Designing a nanobody against a bacterial carrier domain

The site on this target poses a problem of mixed chemistry. Its largely helical surface exposes hydrophobic side chains among polar and acidic ones, so a binder must cover the former while compensating the latter for any water it displaces. The target is a carrier domain-containing protein from the Bacteroidota/Chlorobiota group, possibly just one domain of it. All structures and binding changes here are computed predictions, not observations.

Target sequence: MEKINHILADTLKIPFERTKENLGMDDVDHWDSLSHMNLIVAIEDAFGIELSGDDIAEMTTFNAIRTTISKYI

Starting nanobody: EVQLQASGGGLVQAGGSLRLSCAASGRIGRKYVMAWFRQAPGKEREFVTAILWSANITSYTDSVKGRFTISRDNAKNTVYLEMNSLKPEDTAVYYCATVYAAYAVGLESGNVELYWGQGTQVTVSS

Co-folded model of the target and the binder:
């Protein structure tokens, strides 16, 4: 869980404290389609996993991201 | 190294359509982004659209949203750009490129080094 939050902070350029909220793409200025592509690969690299297209489609809020990744750990 | 070949350009009247292709010489890694750029005469090359190869995540610059569609065909190692409702300001040489997704945030700002193969000319007459 904390590992995911560090990736969110680093990739989306927000304070770590903000990663504990359930922010969506509309809530984060630096979270656009390009940074989303970056975030997906950063998560895959950090956890050694391969996300499906369905997984990725669900990952539009911080809680959804954490829930999706929990399926693999 | 994967080589990219853009093709499908041509001359069309405003309101017309074209479909561009970007064929890769080899397998595109699942963590790579394929992108289209364009360069009009006397202007800097600009970002148009991108797709994450492993998933159908796309990005479009504002001026083409709703008119252009990027897609991929994994079996053919090819990316397509379907251009509809073309305007004279879409006139440019169109280029495709690929980049590791960790650098995708640099595509729009130009903060990433890219290899540029031959482009394909699109000309939209008024």
């Amino acid at each position: 869980m904390e590992k995911i939050n560090h990736i969110l902070a680093d990739t989306l350029k927000i304070p770590f404290e903000r990663t504990k909220e359930n922010l969506g793409m509309d809530d984060v200025d630096h979270w656009d389609s390009l940074s989303h592509m970056n975030l997906i690969v950063a998560i895959e690299d950090a956890f050694g996993i391969e996300l499906s297209g369905d997984d990725i489609a669900e990952m539009t809020t911080f809680n959804a991201i954490r829930t999706t990744i929990s399926k693999y750990i | 190294e994967v080589q990219l070949q853009a093709s499908g350009g041509g001359l069309v009247q405003a309101g017309g359509s074209l479909r561009l292709s970007c064929a890769a010489s080899g397998r595109i890694g699942r963590k790579y982004v394929m992108a289209w750029f364009r360069q009009a005469p006397g202007k800097e090359r600009e970002f148009v659209t991108a797709i994450l190869w492993s998933a159908n995540i796309t990005s479009y610059t504002d001026s083409v949203k709703g008119r252009f569609t990027i897609s991929r065909d994994n079996a053919k190692n090819t990316v397509y750009l379907e251009m509809n409702s073309l305007k004279p300001e879409d006139t440019a040489v169109y280029y495709c490129a690929t980049v590791y997704a960790a650098y995708a945030v640099g595509l729009e700002s130009g903060n990433v080094e890219l290899y540029w193969g031959q482009g394909t000319q699109v000309t939209v007459s008024s």

Numbering runs sequentially along each chain, without an antibody numbering scheme. Initially, the binder's R30 and K31 in CDR1 pair with the target's E44, E50 and D45, while CDR2 and CDR3 lie over its L34, M37 and V41. Each step modifies the incumbent, the best design so far, and is compared with it. Substitutions are always in the binder, and the residues they contact belong to the target.

Step 1. The substitution is A to D at position 104 in CDR3, where alanine grazes L34 and M37. Predicted binding is weaker, and the start remains the incumbent. The variant has no reliable pose, plausibly because a carboxylate is costly to bury beside hydrophobic side chains.

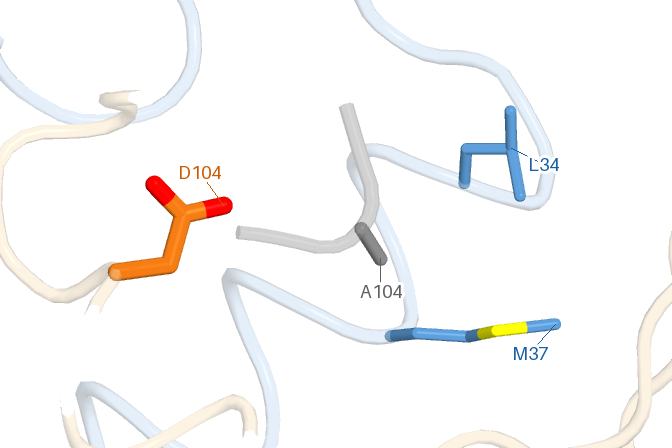
A104D overlaid near target L34 and M37, with the old side chain gray, the new one orange and target residues blue. The close-ups each come from a single predicted structure, whose polar contacts are dashed; only those that persist from model to model count as bonds in the text.

Step 2. Three substitutions come together: R to K at position 30, S to Y at 59 and V to F at 105. R30 forms salt bridges with E44 and E50 and hydrogen-bonds to the L51 backbone, S59 touches L34, and V105 touches S35. The variant scores below the incumbent and is dropped. Its placement is uncertain, and lost arginine contacts cannot be separated from possible crowding by the rings.

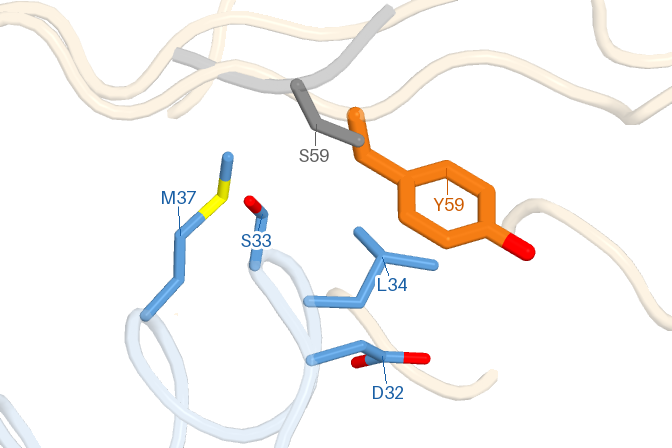
S59Y with target D32, S33, L34 and M37.

Step 3. Next is I to T at position 51 in CDR2, which only brushes M37. Predicted affinity is essentially unchanged, so the incumbent stays. Threonine makes the same marginal contact, suggesting that this side chain contributes little.

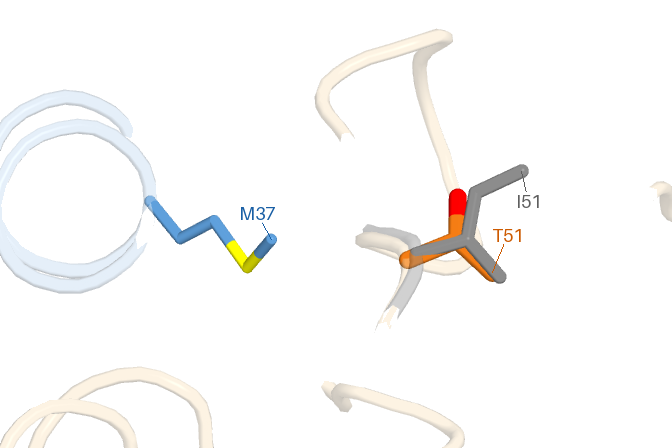
I51T beside target M37.

Step 4. This step combines V to F at position 33, A to L at 101 and V to W at 105, which contact M37, V41 and S35 respectively. The modelled interface deteriorates, and none is kept. No dependable pose emerges. All three add bulk at existing contacts, so crowding is plausible, though its source is unresolved.

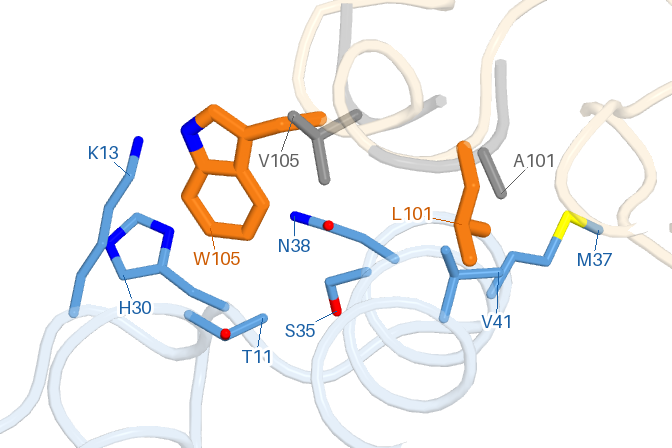
A101L and V105W overlaid near target S35, M37, N38 and V41.

Step 5. The substitution is A to L at position 102 in CDR3, where alanine scarcely reaches N38. It is predicted to strengthen binding, and the variant becomes the incumbent. Leucine rests against V41 and A42, probably covering nonpolar surface beyond alanine's reach.

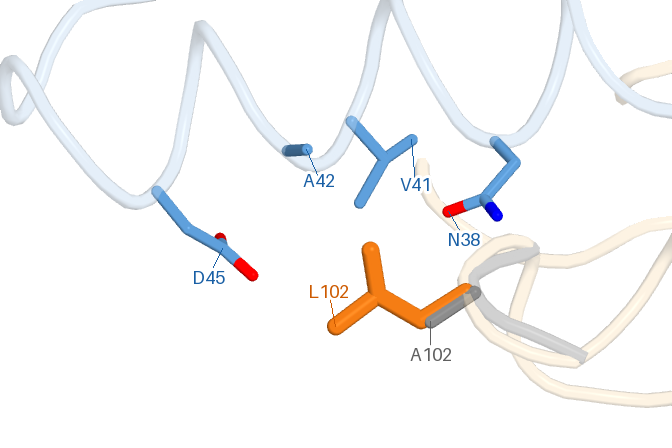
A102L with target N38, V41, A42 and D45.

Step 6. The substitutions are L to G at position 52, Y to L at 100 and V to P at 105. L52 contacts M37, Y100 lies on V41 and hydrogen-bonds to D45, and V105 meets S35. Predicted affinity falls sharply, and the set is discarded. The variant cannot be placed reliably. Lost packing, the missing hydroxyl and altered loop conformations could each contribute.

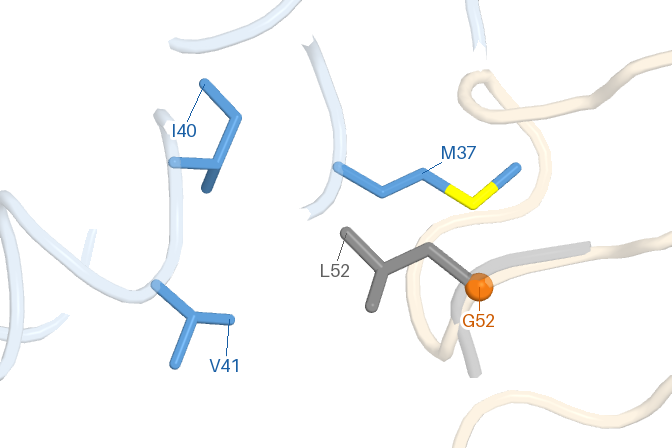
L52G overlaid near target M37, I40 and V41.

Step 7. I to T at position 51 returns, with T to W at 58 and L to R at 102. I51 skims M37, the T58 backbone hydrogen-bonds to S33, and L102 covers V41 and A42. The modelled interface improves, and all three carry forward. R102 keeps leucine's packing and adds a hydrogen bond to N38 and a salt bridge with D45. Contacts at 51 and 58 are unchanged, so arginine is a plausible contributor, but this step does not isolate it.

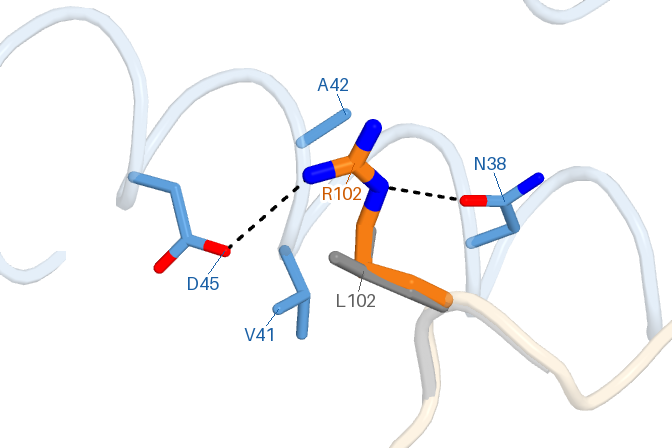
L102R with target N38, V41, A42 and D45.

Step 8. Two CDR2 substitutions follow: L to F at position 52, which contacts M37, and W to S at 58, whose backbone bonds to S33. Predicted binding is stronger, and both enter the incumbent. F52 spans M37, I40 and V41, and S58 keeps the backbone bond. The binder's A101 gains contact with M37, while its I57 leaves I56. Broader hydrophobic coverage may explain the gain, though removing tryptophan could also matter.

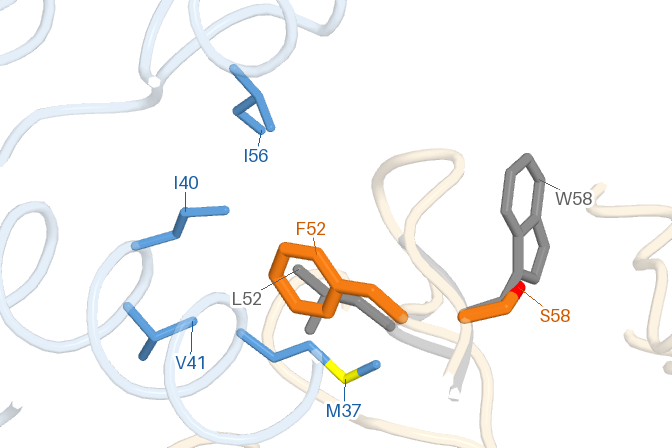
L52F and W58S with target M37, I40, V41 and I56.

Step 9. The substitution is R to K at position 102, where arginine engages N38, V41, A42 and D45. The variant scores far below the incumbent and is set aside. Lysine keeps the packing and salt bridge, but bonds to N38 through the backbone instead. Positive charge alone thus seems insufficient. Arginine's flat guanidinium group may fit better, although the contacts hardly explain so large a loss.

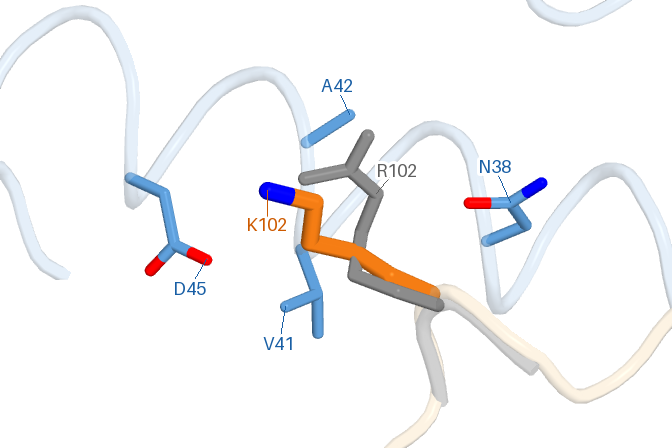
R102K with target N38, V41, A42 and D45.

Step 10. F to D at position 52 replaces the ring lying across M37, I40 and V41. Predicted binding is much weaker, so phenylalanine stays. There is no trustworthy pose. Aspartate presumably gives up the packing while bringing charge to a hydrophobic patch.

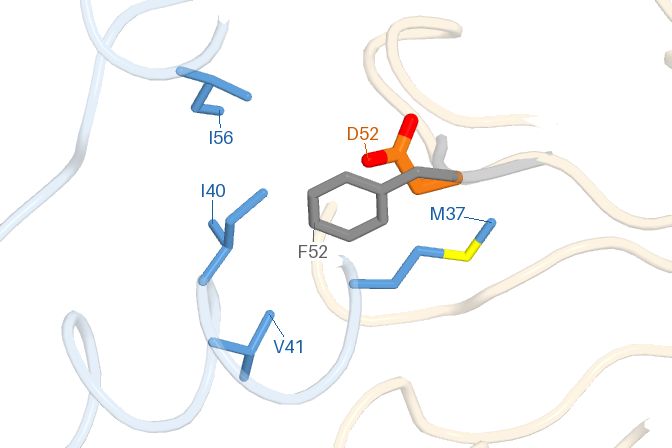
F52D overlaid near target M37, I40, V41 and I56.

Step 11. The substitution is I to S at position 57 in CDR2, now resting against S33 and M37. It is predicted to weaken binding greatly and is not retained. The pose becomes uncertain, perhaps because small, polar serine cannot shield M37 as isoleucine does.

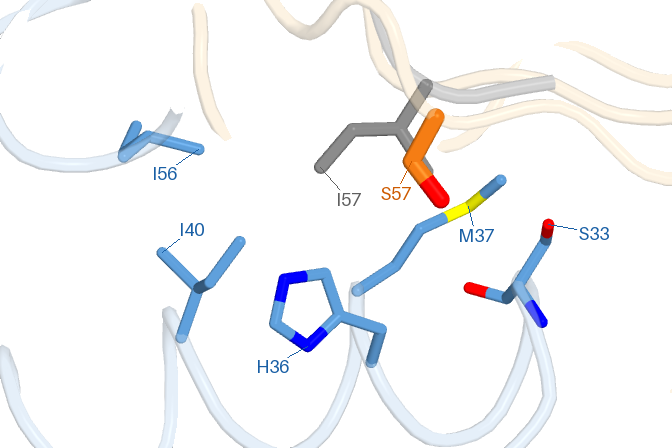
I57S overlaid near target S33, H36, M37, I40 and I56.

Step 12. Next is V to E at position 105 in CDR3, where valine now touches L34 and S35. Predicted affinity rises, giving a new incumbent. Glutamate keeps both contacts and hydrogen-bonds to N38, probably benefiting from a polar tip on a nonpolar stem. Elsewhere in the binder, A104 settles against M37, and R102 adds a backbone bond to N38 but loses its salt bridge with D45. That bridge therefore appears dispensable.

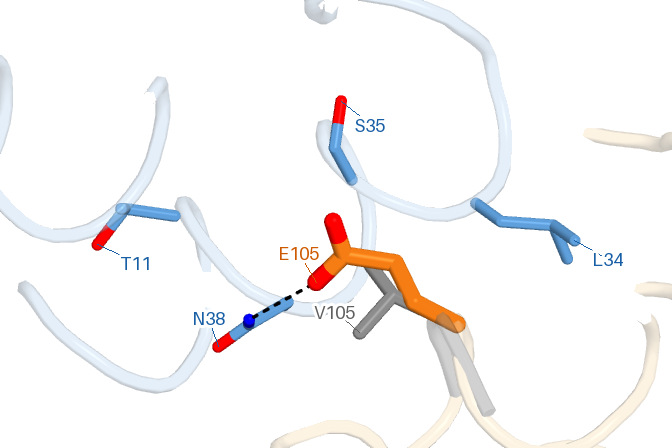
V105E with target T11, L34, S35 and N38.

Step 13. The substitution is F to V at position 52, again at the contact with M37, I40 and V41. The modelled interface deteriorates severely, and the incumbent stands. No convincing pose results. Hydrophobicity alone seems inadequate here, since valine is probably too short to span the patch.

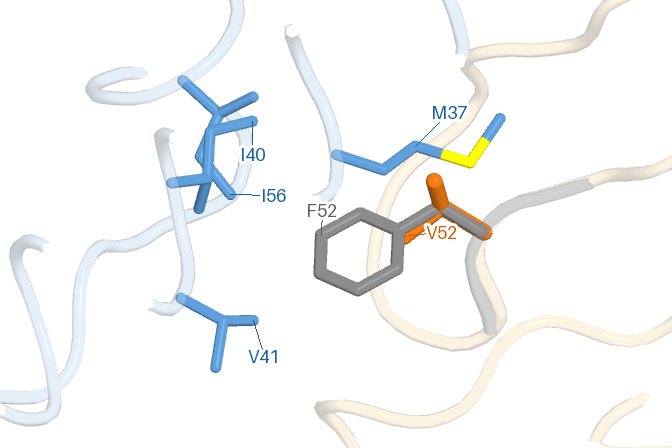
F52V overlaid near target M37, I40, V41 and I56.

Step 14. S to M at position 58 alters a residue whose backbone bonds to S33. The variant scores about level with the incumbent, and serine stays. The bond persists, as it does with threonine and tryptophan, suggesting that the main chain does the work.

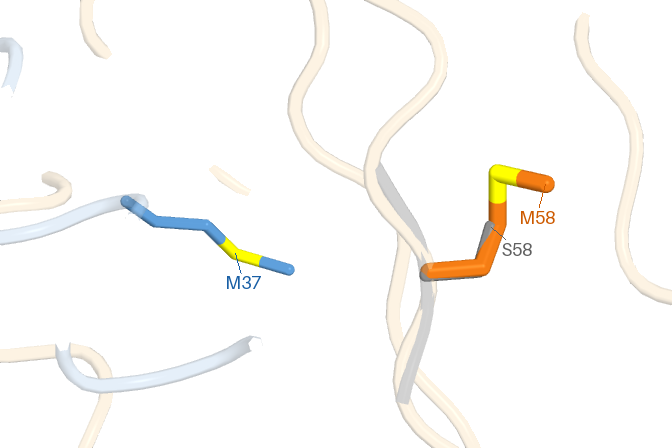
S58M near target M37.

Step 15. The substitution is R to D at position 102, where arginine bonds to N38 and lies against N38, V41 and A42. Predicted affinity falls steeply, so R102 remains. Aspartate loses these contacts and sits near D45, which likely repels it. The binder's E105 also loses hold of L34 and N38, so the disruption extends along the loop.

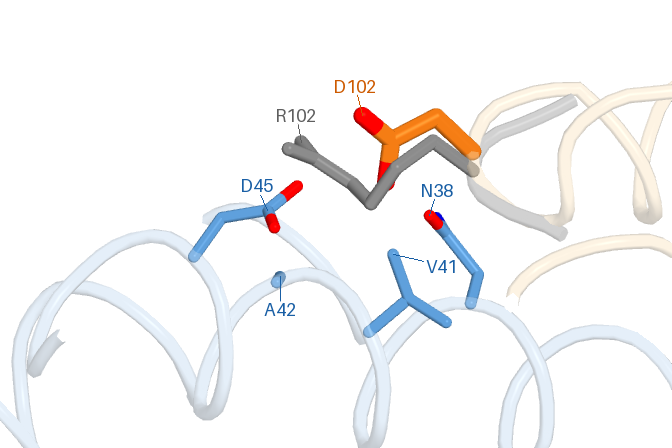
R102D with target N38, V41, A42 and D45.

Step 16. A to V at position 101 in CDR3 enlarges a residue touching M37 and V41. Predicted binding is far weaker, and alanine is kept. The pose shifts, and of these two contacts valine retains only M37. The binder's R30 leaves E44, E50 and L51 for D54, while its K31 picks up E44 and the L51 backbone. Two extra methyl groups apparently suffice to displace the nanobody.

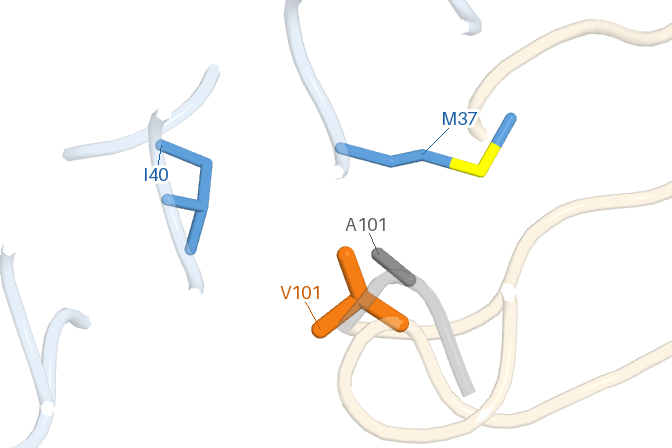
A101V near target M37 and I40, with the old binder laid onto the new pose.

Step 17. The substitutions are A to L at position 55, Y to R at 100 and A to F at 104. A55 contacts I56, Y100 engages V41 and D45, and A104 lies against L34 and M37. The variant scores far below the incumbent and is dropped. Without a credible pose, overfilling at either alanine cannot be distinguished from loss of the tyrosine.

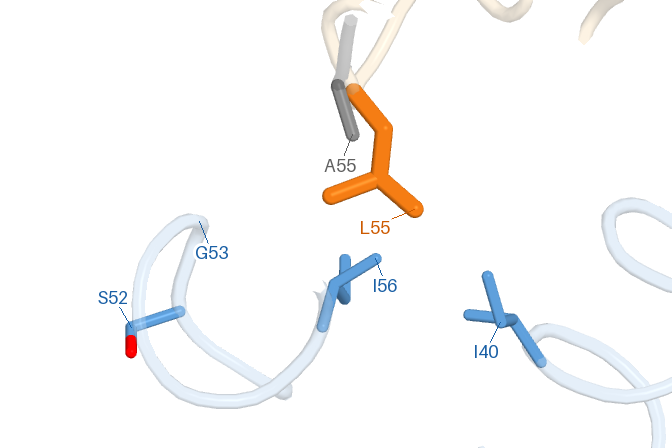
A55L overlaid near target I40, S52, G53 and I56.

The best design is the one from step 12, carrying T51, F52, S58, R102 and E105. Its interface is confidently modelled, and its predicted binding is far stronger than that of the start.

Final nanobody: EVQLQASGGGLVQAGGSLRLSCAASGRIGRKYVMAWFRQAPGKEREFVTATFWSANISSYTDSVKGRFTISRDNAKNTVYLEMNSLKPEDTAVYYCATVYARYAEGLESGNVELYWGQGTQVTVSS

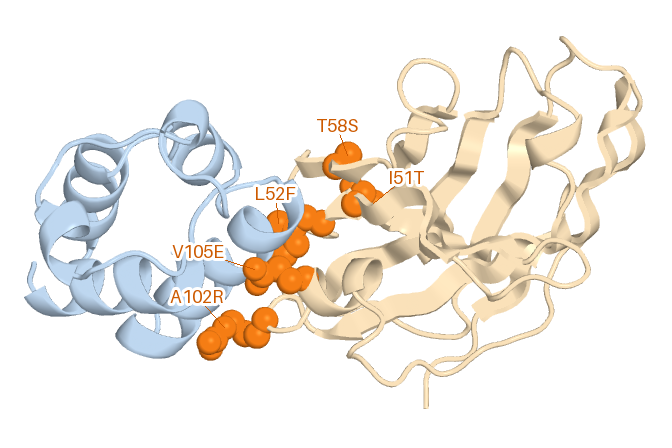
The final complex, with the target pale blue, the binder pale orange and side chains differing from the start as orange spheres.

The predictions favor hydrophobic coverage of the target's M37, I40 and V41, flanked by hydrogen bonds to its N38. In the binder, that means a large nonpolar side chain such as phenylalanine at 52, isoleucine at 57 and a small alanine at 101. Arginine at 102 and glutamate at 105 each combine packing with a bond to N38. R30, K31 and Y100 face the target's acidic edge, though none is varied alone. Positions 51 and 58 appear tolerant. The predictions disfavor aspartate at 52, 102 or 104, short side chains at 52 or 57, added bulk at 101, and lysine as a stand-in for arginine at 102.